Researcher: The target is a TfoX N-terminal domain-containing protein: MAYDEELADRVRALLEDEPGWAEKKMFGRLVFLLDGNMAVGVSGEALMVRLPADEGEDALAEPGARPADMAGRPMKGWLLVDPPGLEKAEDLRRWVGRGAAFARTFPPK

The starting antibody Fv is: VH: QVQLVQSGAEVKKPGASVKVSCKAFGYIFDYHLVHWVRQAPGQGLEWVGWIFAEFDVIKYAQKFQGRVTMTRDTSISTAYMELSRLRSDDTAVYYCARDEGEHDEFVQDVWGQGTMVTVSS VL: DIQMTQSPSSVSASVGDRVTIACRASQDIGNYLNWYQQRPGKAPQLLIYAADKLQSGVPSRFSGSGSGTDFTLTINSLQPEDFATYYCQQAKDYPLTFGGGTKLEIK

The two are predicted to dock like this:
Amino acid sequence: MAYDEELADRVRALLEDEPGWAEKKMFGRLVFLLDGNMAVGVSGEALMVRLPADEGEDALAEPGARPADMAGRPMKGWLLVDPPGLEKAEDLRRWVGRGAAFARTFPPK
Amino acid sequence: QVQLVQSGAEVKKPGASVKVSCKAFGYIFDYHLVHWVRQAPGQGLEWVGWIFAEFDVIKYAQKFQGRVTMTRDTSISTAYMELSRLRSDDTAVYYCARDEGEHDEFVQDVWGQGTMVTVSS
Amino acid sequence: DIQMTQSPSSVSASVGDRVTIACRASQDIGNYLNWYQQRPGKAPQLLIYAADKLQSGVPSRFSGSGSGTDFTLTINSLQPEDFATYYCQQAKDYPLTFGGGTKLEIK
């Protein structure tokens, strides 16, 4: 288990009322899905967020944001947001909202 | 029923390349690893690498670095392994295998039927 | 690379026997050890993961034990379908190396 349960609970509270929501453990991470599409996740103490390529590149300049990786390799389309970027409830809600919005642009799986 | 179905046997000459396919059924392909493992005739198992389809993240065993390329096409739930500059000691059955990802470690919990690749002059 | 040494390389046994297969890692791998069964002409099948956890659908006559460097697969009351080759695999560090295999033959 390599994810912060308290952060996971906060994210779940934001998504549990969304149609088609689900969660799944993936390689030590907890990932939240909307109609089968990955939206956000929790890795260690960080939030994982998938964004459009251009938006994701700009988002790396925001507080706490950094490139996501798996086995030392970039996770294309994903970034991590560390606790300084999640300090306020409104910041967490904003990040989760961005990931959810992007996930909704894909056909249901 | 969870199943992996591989492409058919291949006969190649030294120096050529081979591309083996592995089509997944019965689960969401995107959210699992696919490992590649080979077995030379009468020999044991040798791990080649894995690919995670959703993230397009790849890990190769160092021995194959520079000769192996793993790819996937999520629209048809298919993983590929290409091995270049083939030598006679690349003759083996090549297996793909799923990793569910919910364990605390890497496992190969569902295997394809294997693809025999024979490299001879 | 972490080297995995299996012993014995082969064993002959009868239906109903208890068989023990050993696997030794060249360095501490914790409990990151898997066991696979491969019947002749077939793909391997997962039996045990995390050293001692039985994969779903695997008969309870199979069990695994050990941690660190020394591991054991035990098969109680052998059945005809158990005559196969058994491989251990470490999952601690890359590359994910397998043992050389133990062939279990009918006596």
């Amino acid at each position: 288990m390599a994810y912060d349960e308290e952060l996971a609970d906060r994210v779940r509270a934001l998504l549990e009322d969304e149609p088609g929501w689900a969660e799944k453990k993936m390689f030590g991470r907890l990932v939240f899905l909307l109609d089968g599409n990955m939206a956000v996740g929790v890795s260690g103490e960080a939030l994982m967020v998938r964004l459009p390529a251009d938006e994701g590149e700009d988002a790396l300049a925001e507080p706490g944001a950094r490139p996501a990786d798996m086995a030392g390799r970039p996770m294309k389309g994903w970034l991590l947001v560390d606790p300084p970027g999640l300090e306020k409830a409104e910041d967490l809600r904003r990040w989760v909202g961005r990931g959810a919005a992007f996930a909704r642009t894909f056909p249901p799986k | 029923q969870v199943q992996l179905v591989q492409s058919g046997a291949e006969v190649k000459k030294p120096g050529a390349s081979v591309k083996v396919s592995c089509k997944a059924f019965g689960y969401i392909f995107d959210y699992h690893l696919v490992h590649w493992v080979r077995q030379a005739p009468g020999q044991g198992l040798e791990w080649v690498g894995w690919i995670f389809a959703e993230f397009d993240v790849i890990k190769y065993a160092q021995k194959f670095q520079g000769r192996v390329t793993m790819t996937r096409d999520t629209s048809i739930s298919t993983a590929y392994m290409e091995l270049s500059r083939l030598r006679s000691d690349d003759t083996a059955v090549y297996y793909c295998a799923r990793d569910e990802g919910e364990h605390d470690e890497f496992v190969q919990d569902v295997w394809g039927q294997g693809t025999m690749v024979t490299v001879s002059s | 690379d972490i080297q995995m040494t299996q012993s014995p390389s082969s064993v002959s046994a009868s239906v109903g026997d208890r068989v023990t297969i050993a696997c030794r890692a060249s360095q501490d791998i914790g409990n990151y050890l898997n066991w696979y069964q491969q019947r002749p002409g077939k793909a391997p099948q997962l039996l045990i993961y995390a050293a001692d956890k039985l994969q779903s659908g695997v008969p309870s006559r199979f069990s695994g034990s050990g941690s660190g460097t020394d591991f054991t697969l035990t098969i109680n009351s052998l059945q005809p379908e158990d005559f196969a080759t058994y491989y251990c695999q470490q999952a601690k560090d890359y590359p994910l190396t397998f043992g050389g295999g133990t062939k279990l033959e009918i006596k």

Modeller: All structures and effects on binding here are computed, with nothing measured.

Researcher: Numbering each chain sequentially, could heavy-chain L33I cost the binder some grip?

Modeller: No, the predicted grip tightens, making this the running best. Both side chains rest against target F27, and neighbouring contacts shift without clearly explaining the gain.

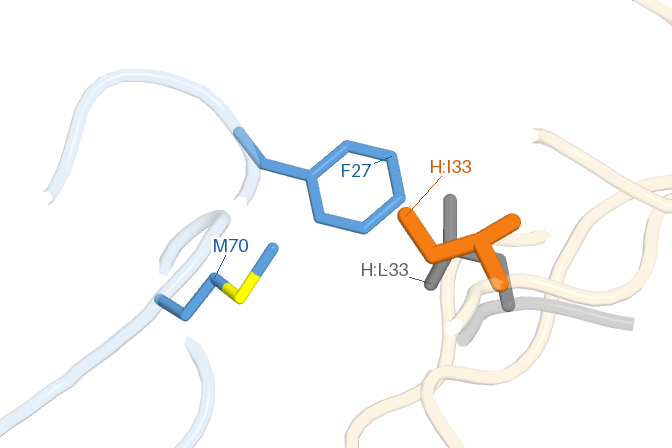
Heavy-chain L33I beside target F27 and M70, with the old side chain gray, the new orange and target residues blue. Here and below, any dashes link polar atoms that lie close in one sampled model; a bond that most other predictions lack is treated as absent in the text.

Researcher: Is binding lower or higher after heavy-chain Y31D and D104K?

Modeller: Much lower, as modelled. Aspartate gains a salt bridge to target K24 but loses tyrosine's packing against K24, M26 and L33 and its hydrogen bond to the G36 backbone, probably a poor trade. Heavy-chain K104 only grazes the target.

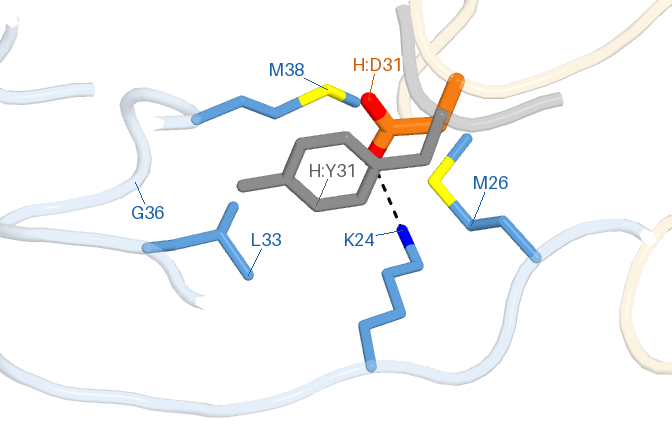
Heavy-chain Y31D with target K24, M26, L33 and G36.

Researcher: What would you expect from heavy-chain E54I with D104K?

Modeller: Stronger predicted binding, so both join the running best. Position 54 gives up salt bridges to target R50 and K109, keeps M38 and adds W78, suggesting this patch suits a nonpolar side chain. Heavy-chain K104 finds no stable partner, but neither substitution is tested alone.

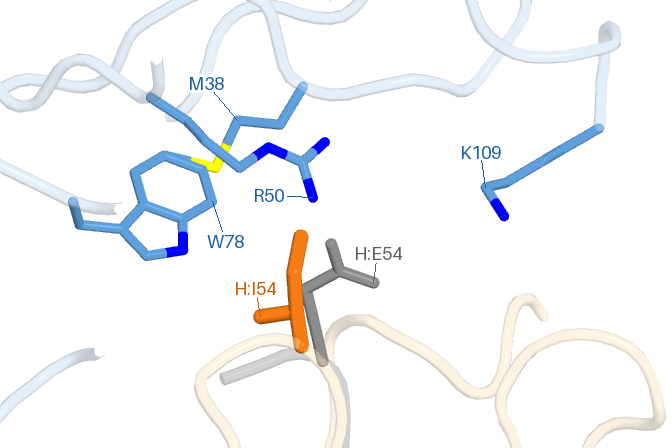
Heavy-chain E54I with target M38, R50, W78 and K109.

Researcher: Do heavy-chain Y31E and F52L bring a gain in affinity?

Modeller: No, predicted affinity falls steeply. The original rings together cover target K24, M26, F27, L33, M38 and M70. Losing that cover may be responsible, but the variant cannot be placed reliably.

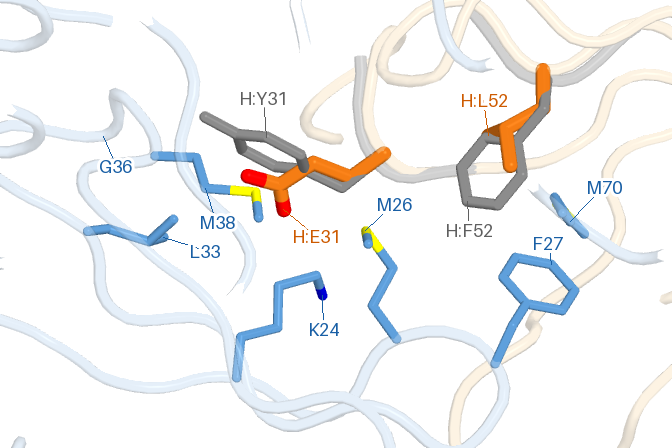
Heavy-chain Y31E and F52L laid onto the earlier design's pose, near target M26, F27, M38 and M70.

Researcher: Could heavy-chain H32W loosen the hold?

Modeller: Yes, severely, in the prediction. Histidine only brushes target K24 and F27. Tryptophan may be too bulky here, though no dependable bound arrangement emerges to confirm that.

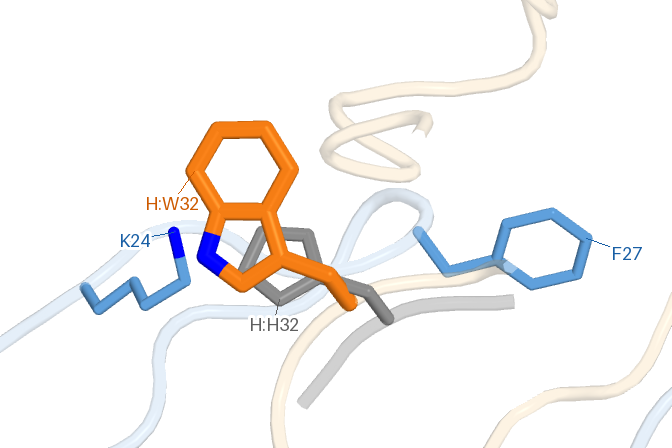
Heavy-chain H32W with target K24 and F27.

Researcher: Does binding fall or rise with heavy-chain Y31F and F106D?

Modeller: Computed binding falls sharply. Phenylalanine 31 still meets target K24, M26 and L33, but lacks tyrosine's hydroxyl and loses the hydrogen bonds to the G36 and M38 backbone. Aspartate 106 abandons target F27. Either loss could matter.

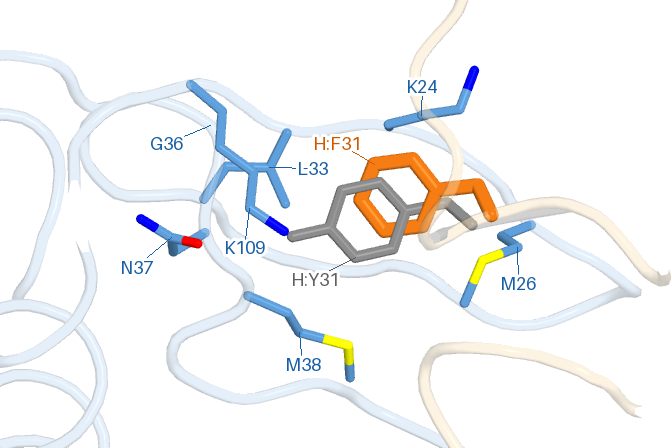
Heavy-chain Y31F with target K24, M26, L33, G36 and M38.

Researcher: What should heavy-chain I33M and E105Q do to binding, if anything?

Modeller: They are expected to weaken it greatly. Methionine keeps isoleucine's contact with target F27, whereas glutamine loses glutamate's contact with that ring and its hydrogen bond to the G28 backbone. That points tentatively to position 105.

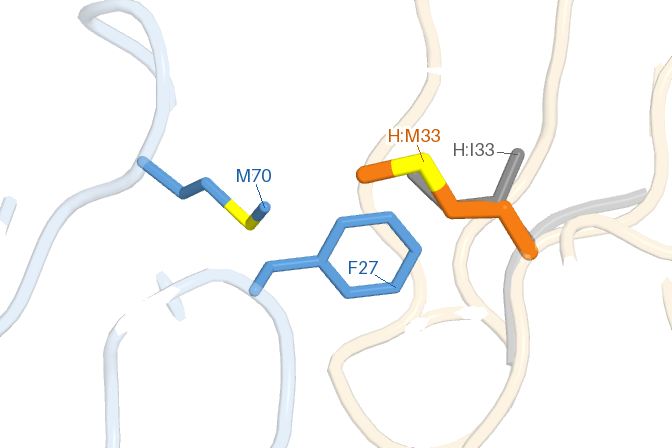
Heavy-chain I33M with target F27 and M70.

Researcher: Are heavy-chain K104D and E105L a gain-of-affinity pair?

Modeller: No, modelled affinity is far lower. Aspartate forms a salt bridge with target K25, but leucine, like glutamine, lets go of F27 and G28. The new charge pair apparently cannot compensate.

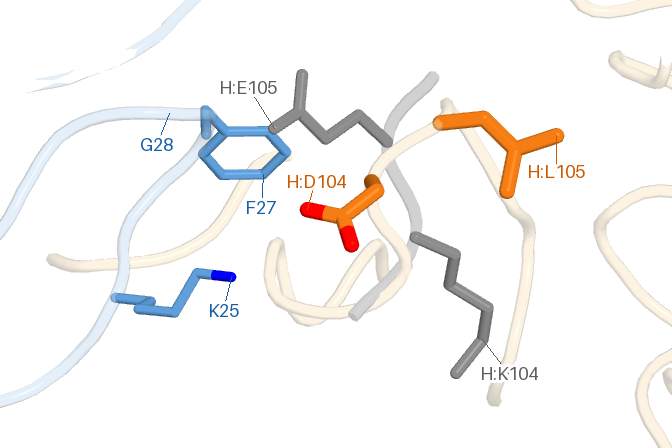
Heavy-chain E105L and K104D with target K25, F27 and G28.

Researcher: Might heavy-chain D99E cost some grip?

Modeller: Yes, the predicted grip loosens. Either acid touches target F27, but heavy-chain F106 now loses that ring, and heavy-chain E105 its bond to target G28. The longer side chain may unsettle their shared loop, CDR-H3.

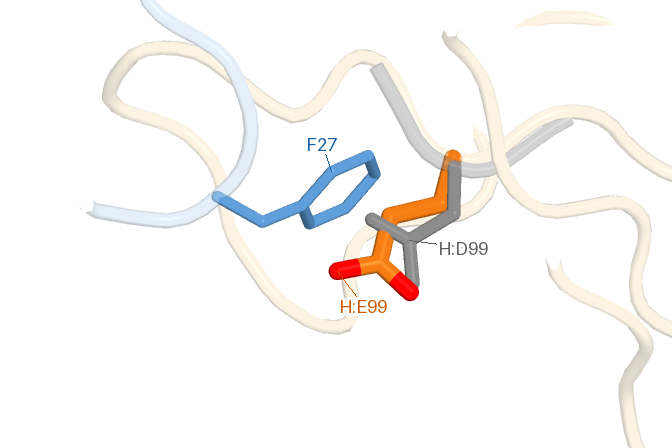
Heavy-chain D99E with target F27.

Researcher: Is binding lower or higher after heavy-chain D99N and light-chain G30S?

Modeller: Higher, as computed, and both enter the running best. Neutral asparagine only skims target F27, while heavy-chain E102 gains backbone-to-backbone hydrogen bonds with target F27 and G28. These may outweigh its lost salt bridge to target K24 and the lost contacts of heavy-chain E105. Light-chain position 30 has no lasting target contact either way, though its contribution cannot be separated.

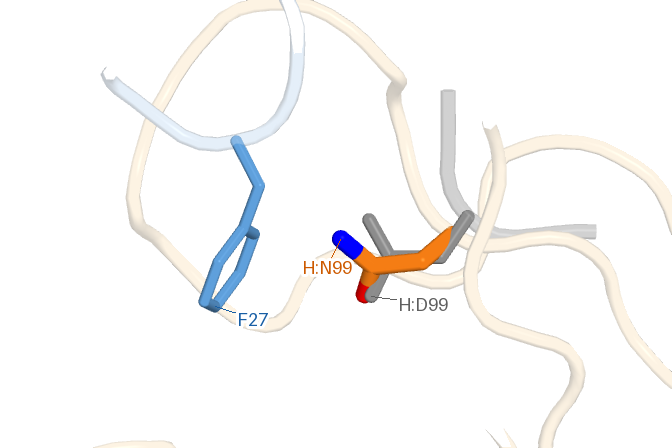
Heavy-chain D99N with target F27.

Researcher: What effect would you expect from heavy-chain I58P and F106W?

Modeller: Weaker predicted binding. Proline replaces a backbone hydrogen bond to target R73 with simple packing. Tryptophan stays against target F27, but heavy-chain E102 loses both backbone bonds while regaining its salt bridge. Disturbed backbone pairing is a plausible cause.

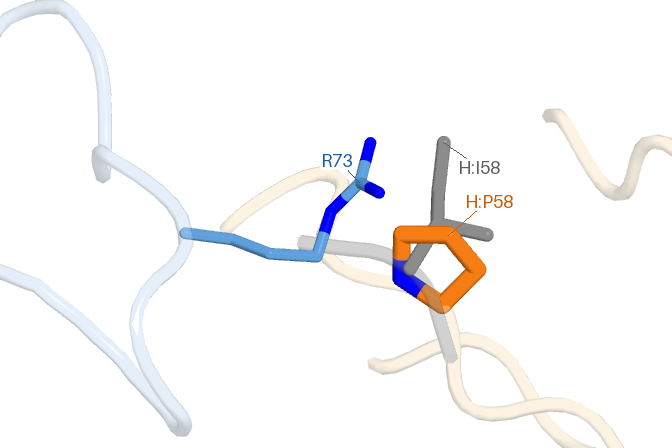
Heavy-chain I58P with target R73.

Researcher: Does affinity improve with heavy-chain Y31I and F52S?

Modeller: No, it is predicted to drop heavily. Isoleucine retains target K24 and M26 but loses L33, M38 and both hydrogen bonds. Serine leaves target F27 and scarcely reaches M26 and M70. Both seem too small to replace the rings.

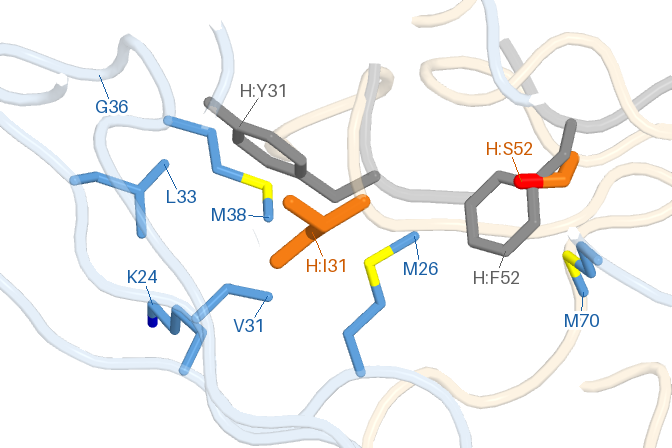
Heavy-chain Y31I and F52S with target K24, M26, L33, M38 and M70.

Researcher: Could heavy-chain F55I weaken the grip?

Modeller: Yes, the modelled grip is far looser. Phenylalanine lies against target M26, M48, M75 and W78; isoleucine reaches only the last two. Heavy-chain Y31 and F52 also lose contacts, suggesting the broad ring both fills this methionine-rich patch and steadies its neighbours.

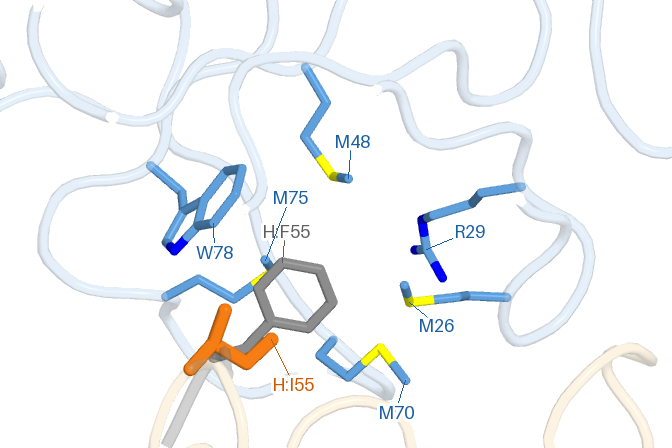
Heavy-chain F55I with target M26, M48, M75 and W78.

Researcher: Is binding lower or higher with heavy-chain Y31D alone?

Modeller: Far lower in the prediction, with no trustworthy placement on the target. A short, charged side chain presumably cannot reproduce tyrosine's nonpolar packing or reach the backbone of target G36 and M38.

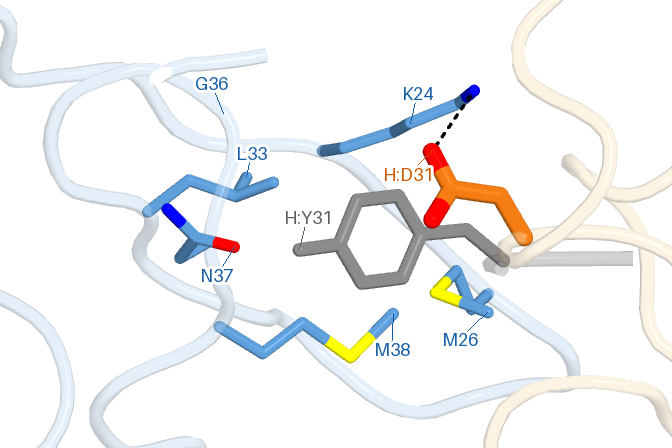
Heavy-chain Y31D with target M26, L33, G36 and M38.

Researcher: What would heavy-chain Y31Q and F106W do to binding strength?

Modeller: I would expect a large loss. Glutamine hydrogen-bonds to target K24 and touches M26, but gives up L33, G36 and M38. Tryptophan keeps target F27 and adds M70, apparently without making up the difference.

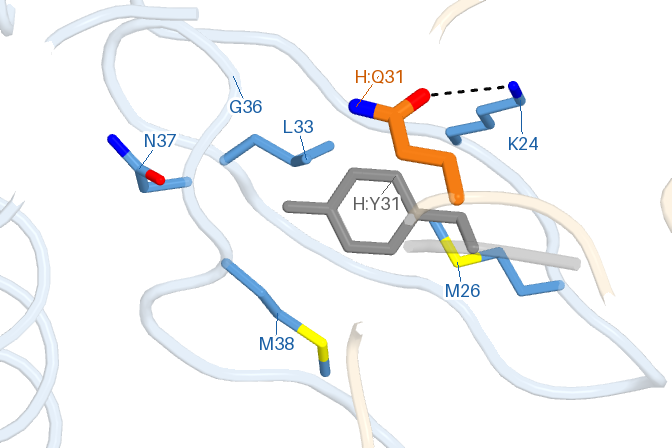
Heavy-chain Y31Q with target K24, M26, L33, G36 and M38.

Researcher: Which design ranks highest overall?

Modeller: The one carrying heavy-chain L33I, E54I, D99N and D104K with light-chain G30S, predicted to bind far better than the start: VH: QVQLVQSGAEVKKPGASVKVSCKAFGYIFDYHIVHWVRQAPGQGLEWVGWIFAIFDVIKYAQKFQGRVTMTRDTSISTAYMELSRLRSDDTAVYYCARNEGEHKEFVQDVWGQGTMVTVSS VL: DIQMTQSPSSVSASVGDRVTIACRASQDISNYLNWYQQRPGKAPQLLIYAADKLQSGVPSRFSGSGSGTDFTLTINSLQPEDFATYYCQQAKDYPLTFGGGTKLEIK

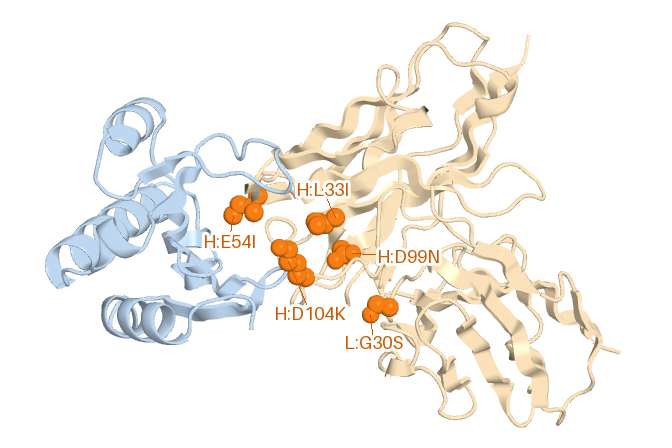
The whole final complex, with the target pale blue, the binder pale orange and side chains that differ from the start as orange spheres.

Researcher: What does this target want from a binder?

Modeller: The predictions favor heavy-chain aromatics against its methionine-rich surface: Y31 for packing plus hydrogen bonds to target G36 and M38, F52 against target M26, F27 and M70, and F55 against target M26, M48, M75 and W78. Nonpolar heavy-chain I54 fits beside target M38 and W78, while heavy-chain I33 and F106 meet target F27.

The favored design also pairs the backbone of heavy-chain G101 and E102 with the target's F27–G28 loop, bonds the heavy-chain I58 backbone to target R73, and keeps a salt bridge from heavy-chain D30 to target K109.

On the heavy chain, the predictions argue against replacing Y31, shrinking F55, or placing tryptophan at 32 or glutamate at 99. Substitutions at 52, 58, 105 and 106 look unfavorable too, though they appear only in pairs. Avoid trading packing or backbone hydrogen bonds for an extra salt bridge.